# Designing a minibinder for a bacterial ACT domain-containing protein

The target is a bacterial ACT domain-containing protein.

Target sequence: MGDLEAGVVDLNILLANMKATLFAQNYVFASVQEAHKQAIGNYDFLGSFVEDEGLSLIMEAEVADKAGLPYNGVFKRISLQVHSSLEAVGLTAAISNVLASKGISANVVAACYHDHIFVPSPRAEEAKSLLEKLSKDAQCEK

Starting binder: GPNFTPAQRARKAEVTGEMREVKAKIRASTSAKERKRLESEFLFLKNVFALELGEEALEEVLRELQ

Predicted starting complex, target first:
């Protein structure tokens, strides 16, 4: 039971210390076919993921509009100041459960230093508040 | 325009074909949402064409696609 018990304690510590930053920019998810991927070098993007259908991109809506890349939905980004997200047990689940309890869609990207959560733009302030409450609740537990 | 290599001619034909297909879909579209998406796709293909093959060749192709 040691590793499980340490994991539960570690999760509460991670939750208690996380800090959510909501960015002002609007972000979108787009895809570029392999045949055209060199054209993407002219445009800034946050990240990419290679899929069978093409190169998936996360980028500012303004950039996607200028490039002519179609997308569905507009998102805000919330970054968590938690440096051990790749080793954490249960952090993504706790975040997703809180947002899902209010019907908020979340796309989580685990990056090298931080987790980034993309939520529908109209729900962004609510999502940030829910994550802050989750963190505050964890701080009150011993 | 300019003296394109065989690879450039093949690429021109490929991107022009995609532009033609998208334009046909725009003409057939009955949904404002679908039309907006297709117009974005057409814009992207124009940007690809101009980057790889030049603005003069793009303008020539756009006249052909009218």

All structures and outcomes below come from a computational model and remain untested predictions.

## 1. K33H and E41R

The starting binder is the first template, the design to beat. On its second helix, Lys33 grazes the target's Asn72, and Glu41 grazes Gly68 and Pro70. With both changed, the design ranks worse. His33 stays marginal, while Arg41 hydrogen-bonds to target Gln33, so a new hydrogen bond does not guarantee a gain.

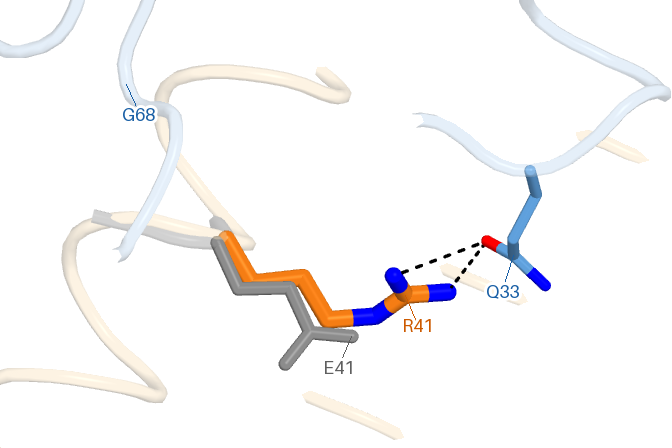
E41R near target Gln33 and Gly68, with the old side chain gray, the new one orange and target residues blue. Here and below, any dashes link polar atoms that lie close in one sampled model; a bond that most other predictions lack is treated as absent in the text.

## 2. R37W, L43K and L51F

Along the second helix, Arg37 rests on the target's Pro70, Leu43 on Gly68, and Leu51 on Ala39 and Asn42. This design ranks far better and becomes the template.

Trp37 spreads across the target's Pro70, Tyr71 and Asn72. Lys43 keeps Gly68 and hydrogen-bonds to the Asp65 backbone, while Phe51 adds Gln38. Unchanged binder residues gain contacts too: Glu41 with Pro70, Phe44 with Ile40, and Val48 with Ala39. Broader packing probably helps, though no single change can take the credit.

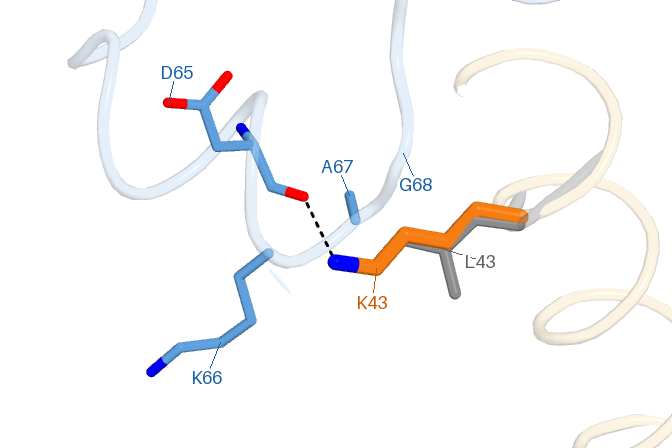
L43K beside target Asp65, Lys66, Ala67 and Gly68.

## 3. F44D and E52W

Binder Phe44 nestles among the target's Val32, His36, Ile40, Gly68 and Leu69, whereas Glu52 only brushes Ala35. The result ranks far worse, and the model cannot place the binder reliably. Putting a charged aspartate in a largely nonpolar site is the likelier cause.

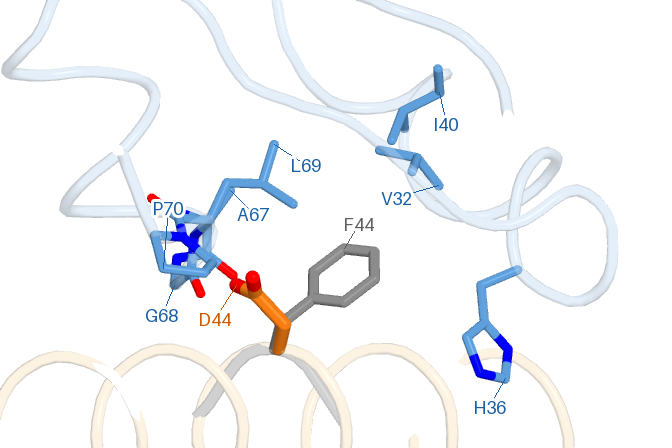
F44D laid onto the template's pose, among target Val32, His36, Ile40 and Leu69.

## 4. E14Q, F44Y and F51L

Glu14, on the first helix, skims the target's Ala35. Phe44 occupies its nonpolar site, and Phe51 covers target Gln38, Ala39 and Asn42. Together the changes rank far worse, leaving the pose uncertain. Leu51 was compatible with the starting pose, so suspicion falls more on Tyr44, whose hydroxyl may lack room or a partner.

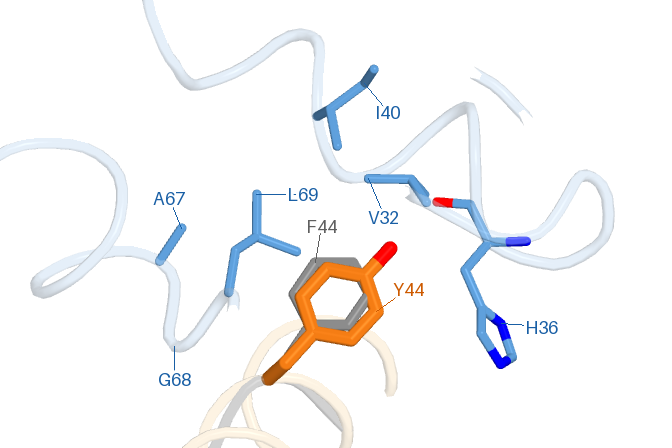
F44Y overlaid on the template's pose, near target Val32, His36, Ile40 and Leu69.

## 5. K43L and F51A

Binder Lys43 touches the target's Gly68 and bonds to the Asp65 backbone, while Phe51 lies over Gln38, Ala39 and Asn42. The design ranks better and takes over as the template.

Leu43 keeps only Gly68, and Ala51 just reaches Asn42. Binder Phe44 loses Ile40, and Val48 loosens from Ala39. The contacts do not explain the gain, but neither Lys43 nor Phe51 appears necessary, which points to Trp37 as the useful change in design 2.

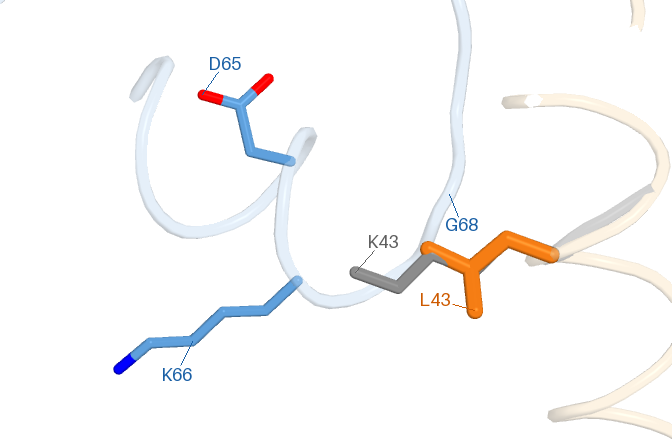
K43L next to target Asp65, Lys66 and Gly68.

## 6. W37R and L45D

In the template, Trp37 covers the target's Pro70 to Asn72, and Leu45 leans on His36. The pair ranks far worse, with no dependable pose. Arg37 allowed a pose in the starting binder, so exchanging nonpolar Leu45 for a charge may be the more disruptive change.

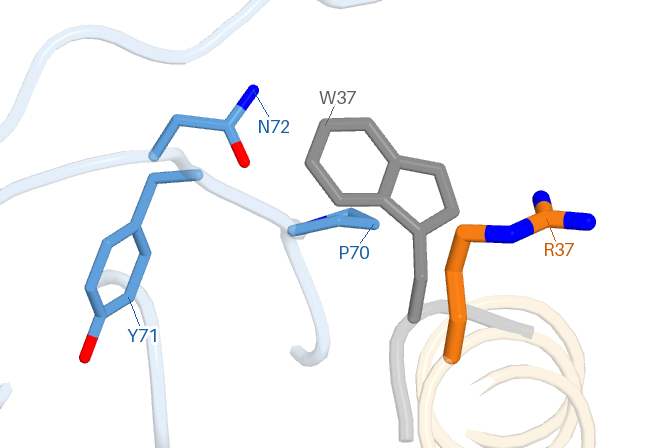
W37R against target Pro70, Tyr71 and Asn72.

## 7. E14Q, V15L and E41R

Binder Glu14 and Val15 lightly touch the target's Ala35 and His36, respectively, and Glu41 sits against Pro70. This combination ranks far worse. Gln14 and Leu15 remain peripheral, while Arg41 trades Pro70 for a hydrogen bond to target Gln33. That bond also accompanied a decline in design 1, suggesting arginine is a poor fit here.

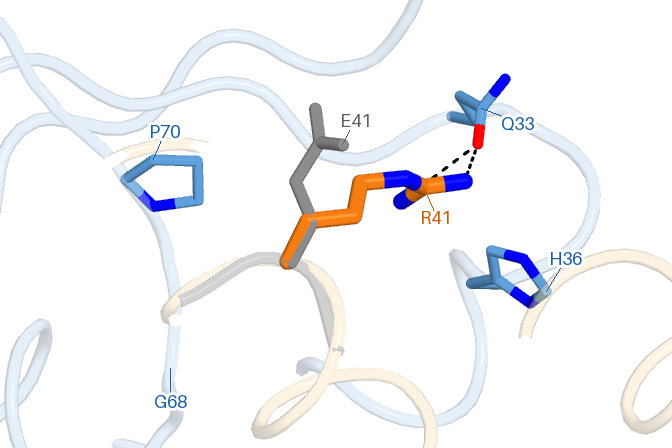
E41R with target Gln33, His36, Gly68 and Pro70.

## 8. K33R, L43F and L45D

On the second helix, Lys33 is at the edge of the target's Asn72, Leu43 meets Gly68, and Leu45 meets His36. The design ranks far worse and has no trustworthy placement. L45D is shared with design 6, strengthening the suspicion against it, although the bulkier Phe43 could contribute.

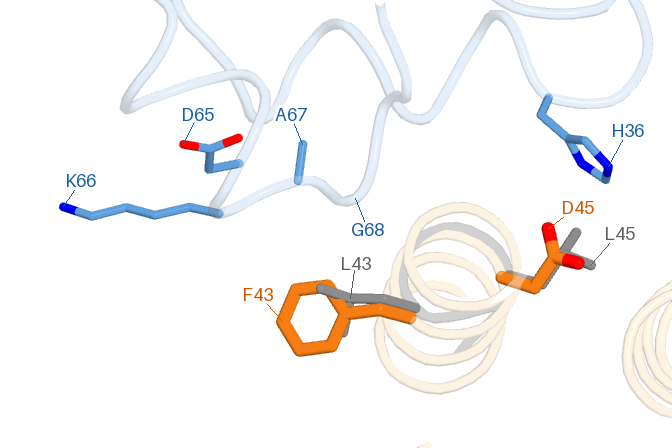
L43F and L45D laid onto the template's pose, near target His36, Ala67 and Gly68.

## 9. V15E and E18L

Both changes face the target's His36, which binder Val15 grazes and Glu18 hydrogen-bonds. The design ranks far worse.

Glu15 now bonds to His36, and Leu18 hardly reaches it. Binder Arg11 loses its bonds to His36 and the Ala35 backbone, and Leu45 loses its His36 packing. Moving the carboxylate about one helical turn seems to unsettle the whole arrangement around the histidine.

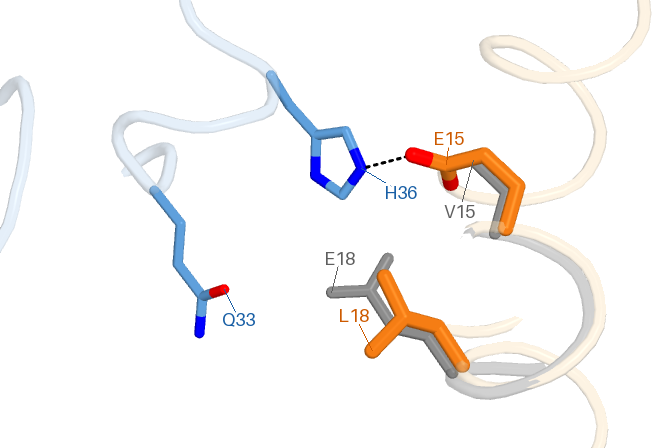
V15E and E18L near target Gln33 and His36.

## 10. E14V and V48E

Binder Glu14 brushes the target's Ala35, and Val48 sits loosely by His36 and Ala39. Changing both gives a design that ranks far worse.

Val14 makes no lasting contact, while Glu48 bonds to His36 and presses against it and Ala39. As in design 9, the Arg11 bonds and Leu45 packing disappear. An added carboxylate may compete with the histidine's existing partners.

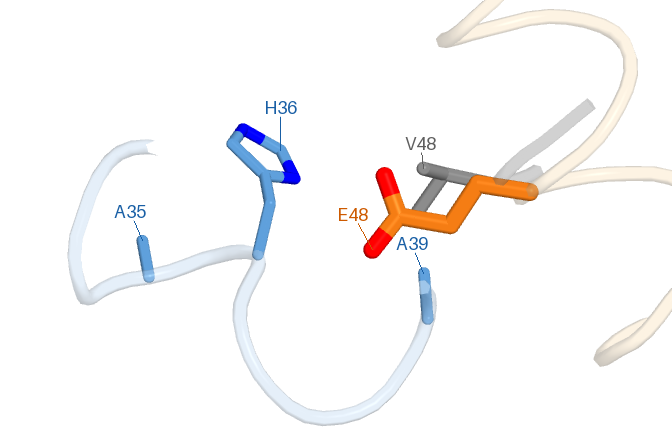
V48E beside target Ala35, His36 and Ala39.

## 11. E18H and W37T

Binder Glu18 hydrogen-bonds to the target's His36, and Trp37 spans Pro70 to Asn72. This pair ranks far worse. His18 preserves a bond to His36, but Thr37 reaches only Pro70. Lost coverage of the loop is a plausible cause, though removing the charge at position 18 may also matter.

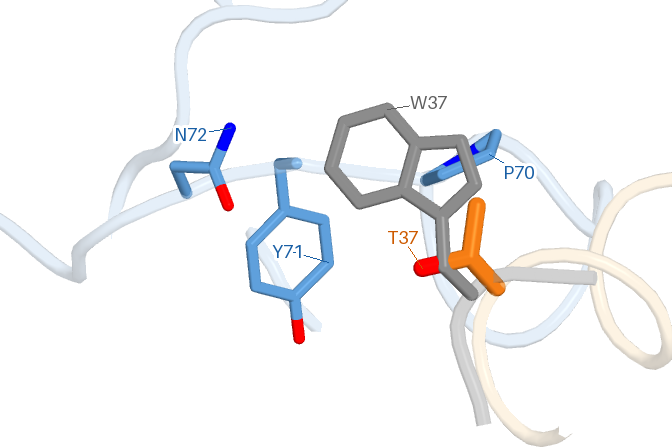
W37T alongside target Pro70, Tyr71 and Asn72.

## 12. R11A, L43A and L45A

Binder Arg11 bonds to the target's Ala35 backbone and His36, while Leu43 contacts Gly68 and Leu45 contacts His36. With all three trimmed to alanine, the design ranks far worse and its pose is unclear. Methyl groups presumably cannot replace these bonds and packing, but the individual costs are unknown.

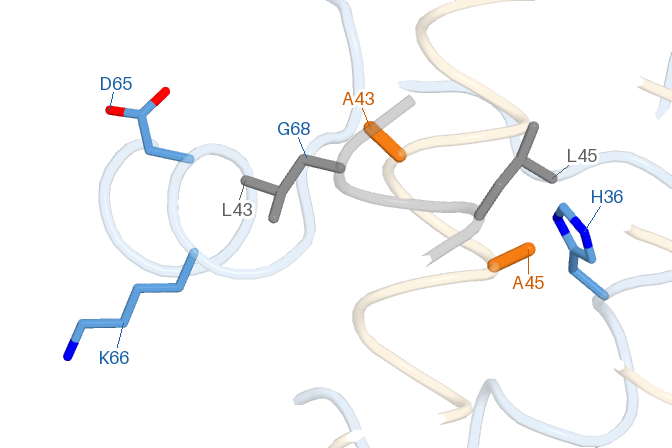
L43A and L45A with target His36, Asp65, Lys66 and Gly68.

## 13. F44V and L45Y

In the current template, Phe44 contacts the target's Val32, His36, Ala39, Ala67, Gly68 and Leu69, with Leu45 also on His36. The outcome ranks far worse, and no reliable complex emerges. Valine is nonpolar but probably too short to fill the site, and Tyr45 may crowd the histidine.

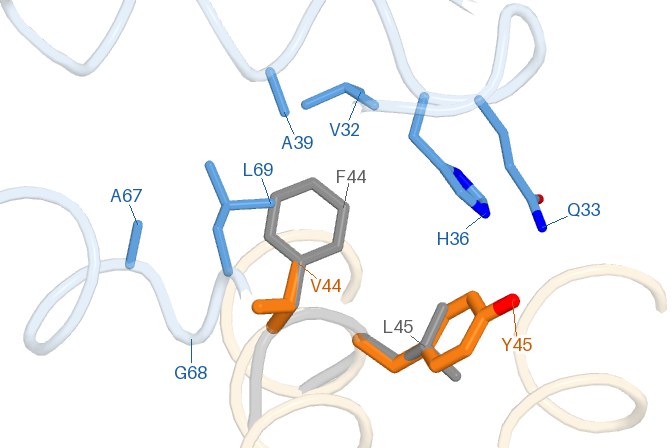
F44V and L45Y overlaid on the template's pose, around target Val32, His36 and Leu69.

## 14. F44L, N47M and A51E

Binder Phe44 fills the central site, Asn47 hydrogen-bonds to the backbone of target Lys66 and Ala67, and Ala51 skims Asn42. These changes rank far worse, with the binder's position unresolved. Leucine lacks the flat ring, and methionine cannot donate asparagine's side-chain hydrogen bonds. Either loss could be responsible, as could the new charge at 51.

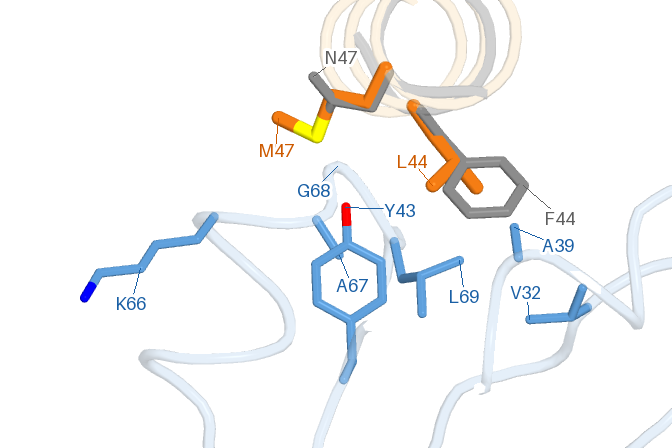
F44L and N47M laid onto the template's pose, near target Val32, Lys66, Ala67 and Leu69.

## 15. E41M and F44Y

Binder Glu41 rests against the target's Pro70, and Phe44 sits between His36 and the Ala67 to Leu69 stretch. The design ranks far worse, again without a credible pose. Tyr44 recurs from design 4 with a different companion change, supporting the idea that the site resists even an added hydroxyl.

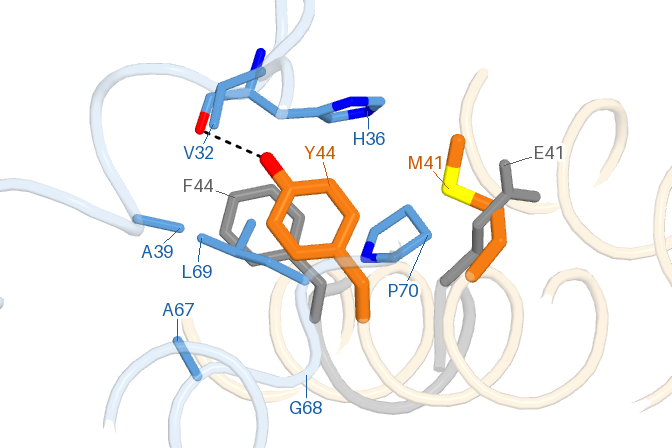
E41M and F44Y among target Val32, His36, Leu69 and Pro70.

## 16. E18F and S40G

Binder Glu18 bonds to the target's His36, and Ser40 tucks against Pro70. Replacing them ranks far worse and leaves the docking in doubt. Phenylalanine cannot keep that hydrogen bond, while glycine removes a side-chain contact and may loosen the second helix.

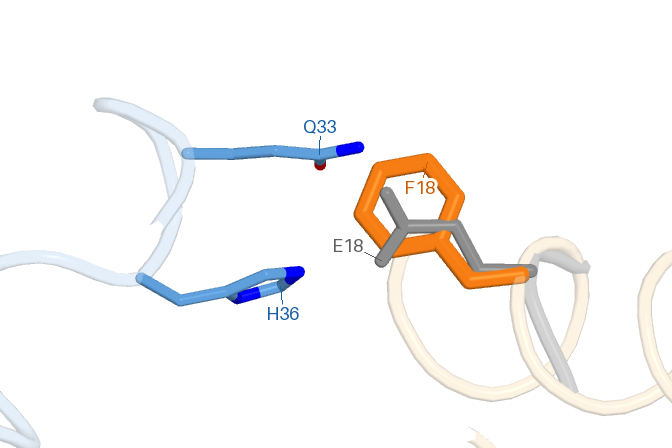
E18F overlaid on the template's pose, by target Gln33 and His36.

## 17. S40Q and A51L

Binder Ser40 touches the target's Pro70, and Ala51 only just meets Asn42. The larger pair ranks worse. Gln40 adds Gly68, and Leu51 packs against Ala39 and Asn42, so the contacts alone do not explain the decline. As in design 5, the version with less bulk at 51 is preferred, though a second change again clouds the comparison.

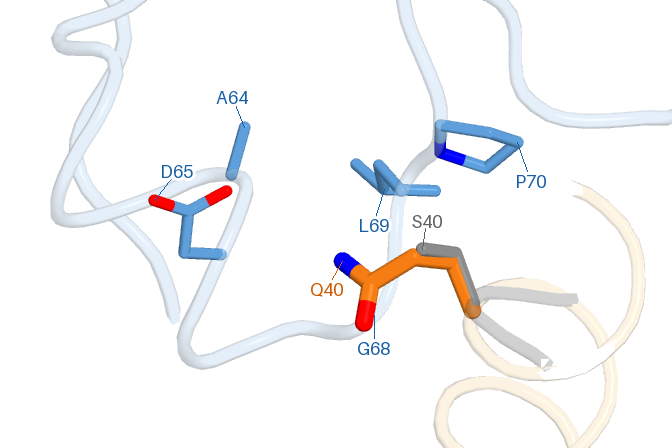
S40Q near target Asp65, Gly68, Leu69 and Pro70.

## What the target wants from a binder

Design 5 is the best overall. It differs from the start only by R37W and L51A, ranks far better, and has a confidently predicted interface.

Final binder: GPNFTPAQRARKAEVTGEMREVKAKIRASTSAKERKWLESEFLFLKNVFAAELGEEALEEVLRELQ

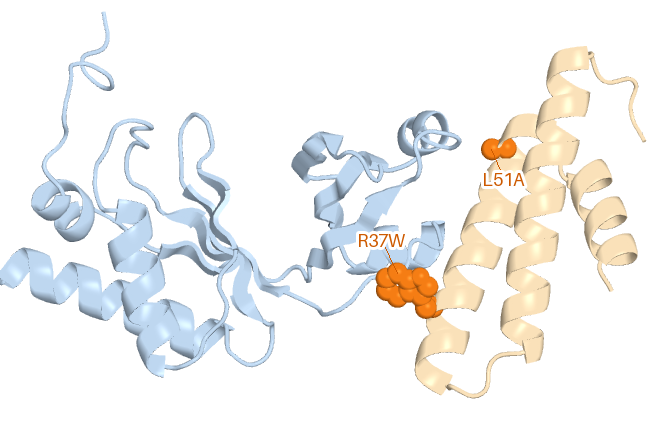
The final complex, with the target pale blue, the binder pale orange and side chains that differ from the start as orange spheres.

The predictions favor phenylalanine at binder position 44, amid the target's Val32, His36, Ala39 and Ala67 to Leu69. Every design replacing it loses a reliable pose, though each carries other changes too. They also favor a broad aromatic ring at 37, covering target Pro70 to Asn72, with binder Ser40 and Glu41 against Pro70.

Around target His36, the preferred partners are Arg11 and Glu18 for hydrogen bonds and nonpolar Leu45 for packing. Binder Leu43 covers Gly68, Asn47 supplies polar contacts to the Lys66 and Ala67 backbone, and a small alanine suffices at 51.

The predictions discourage new acidic residues at binder positions 15, 45 and 48, arginine at 41, and added bulk at 40 and 51 together. Here, preserving the arrangement around His36 appears to matter more than adding contacts.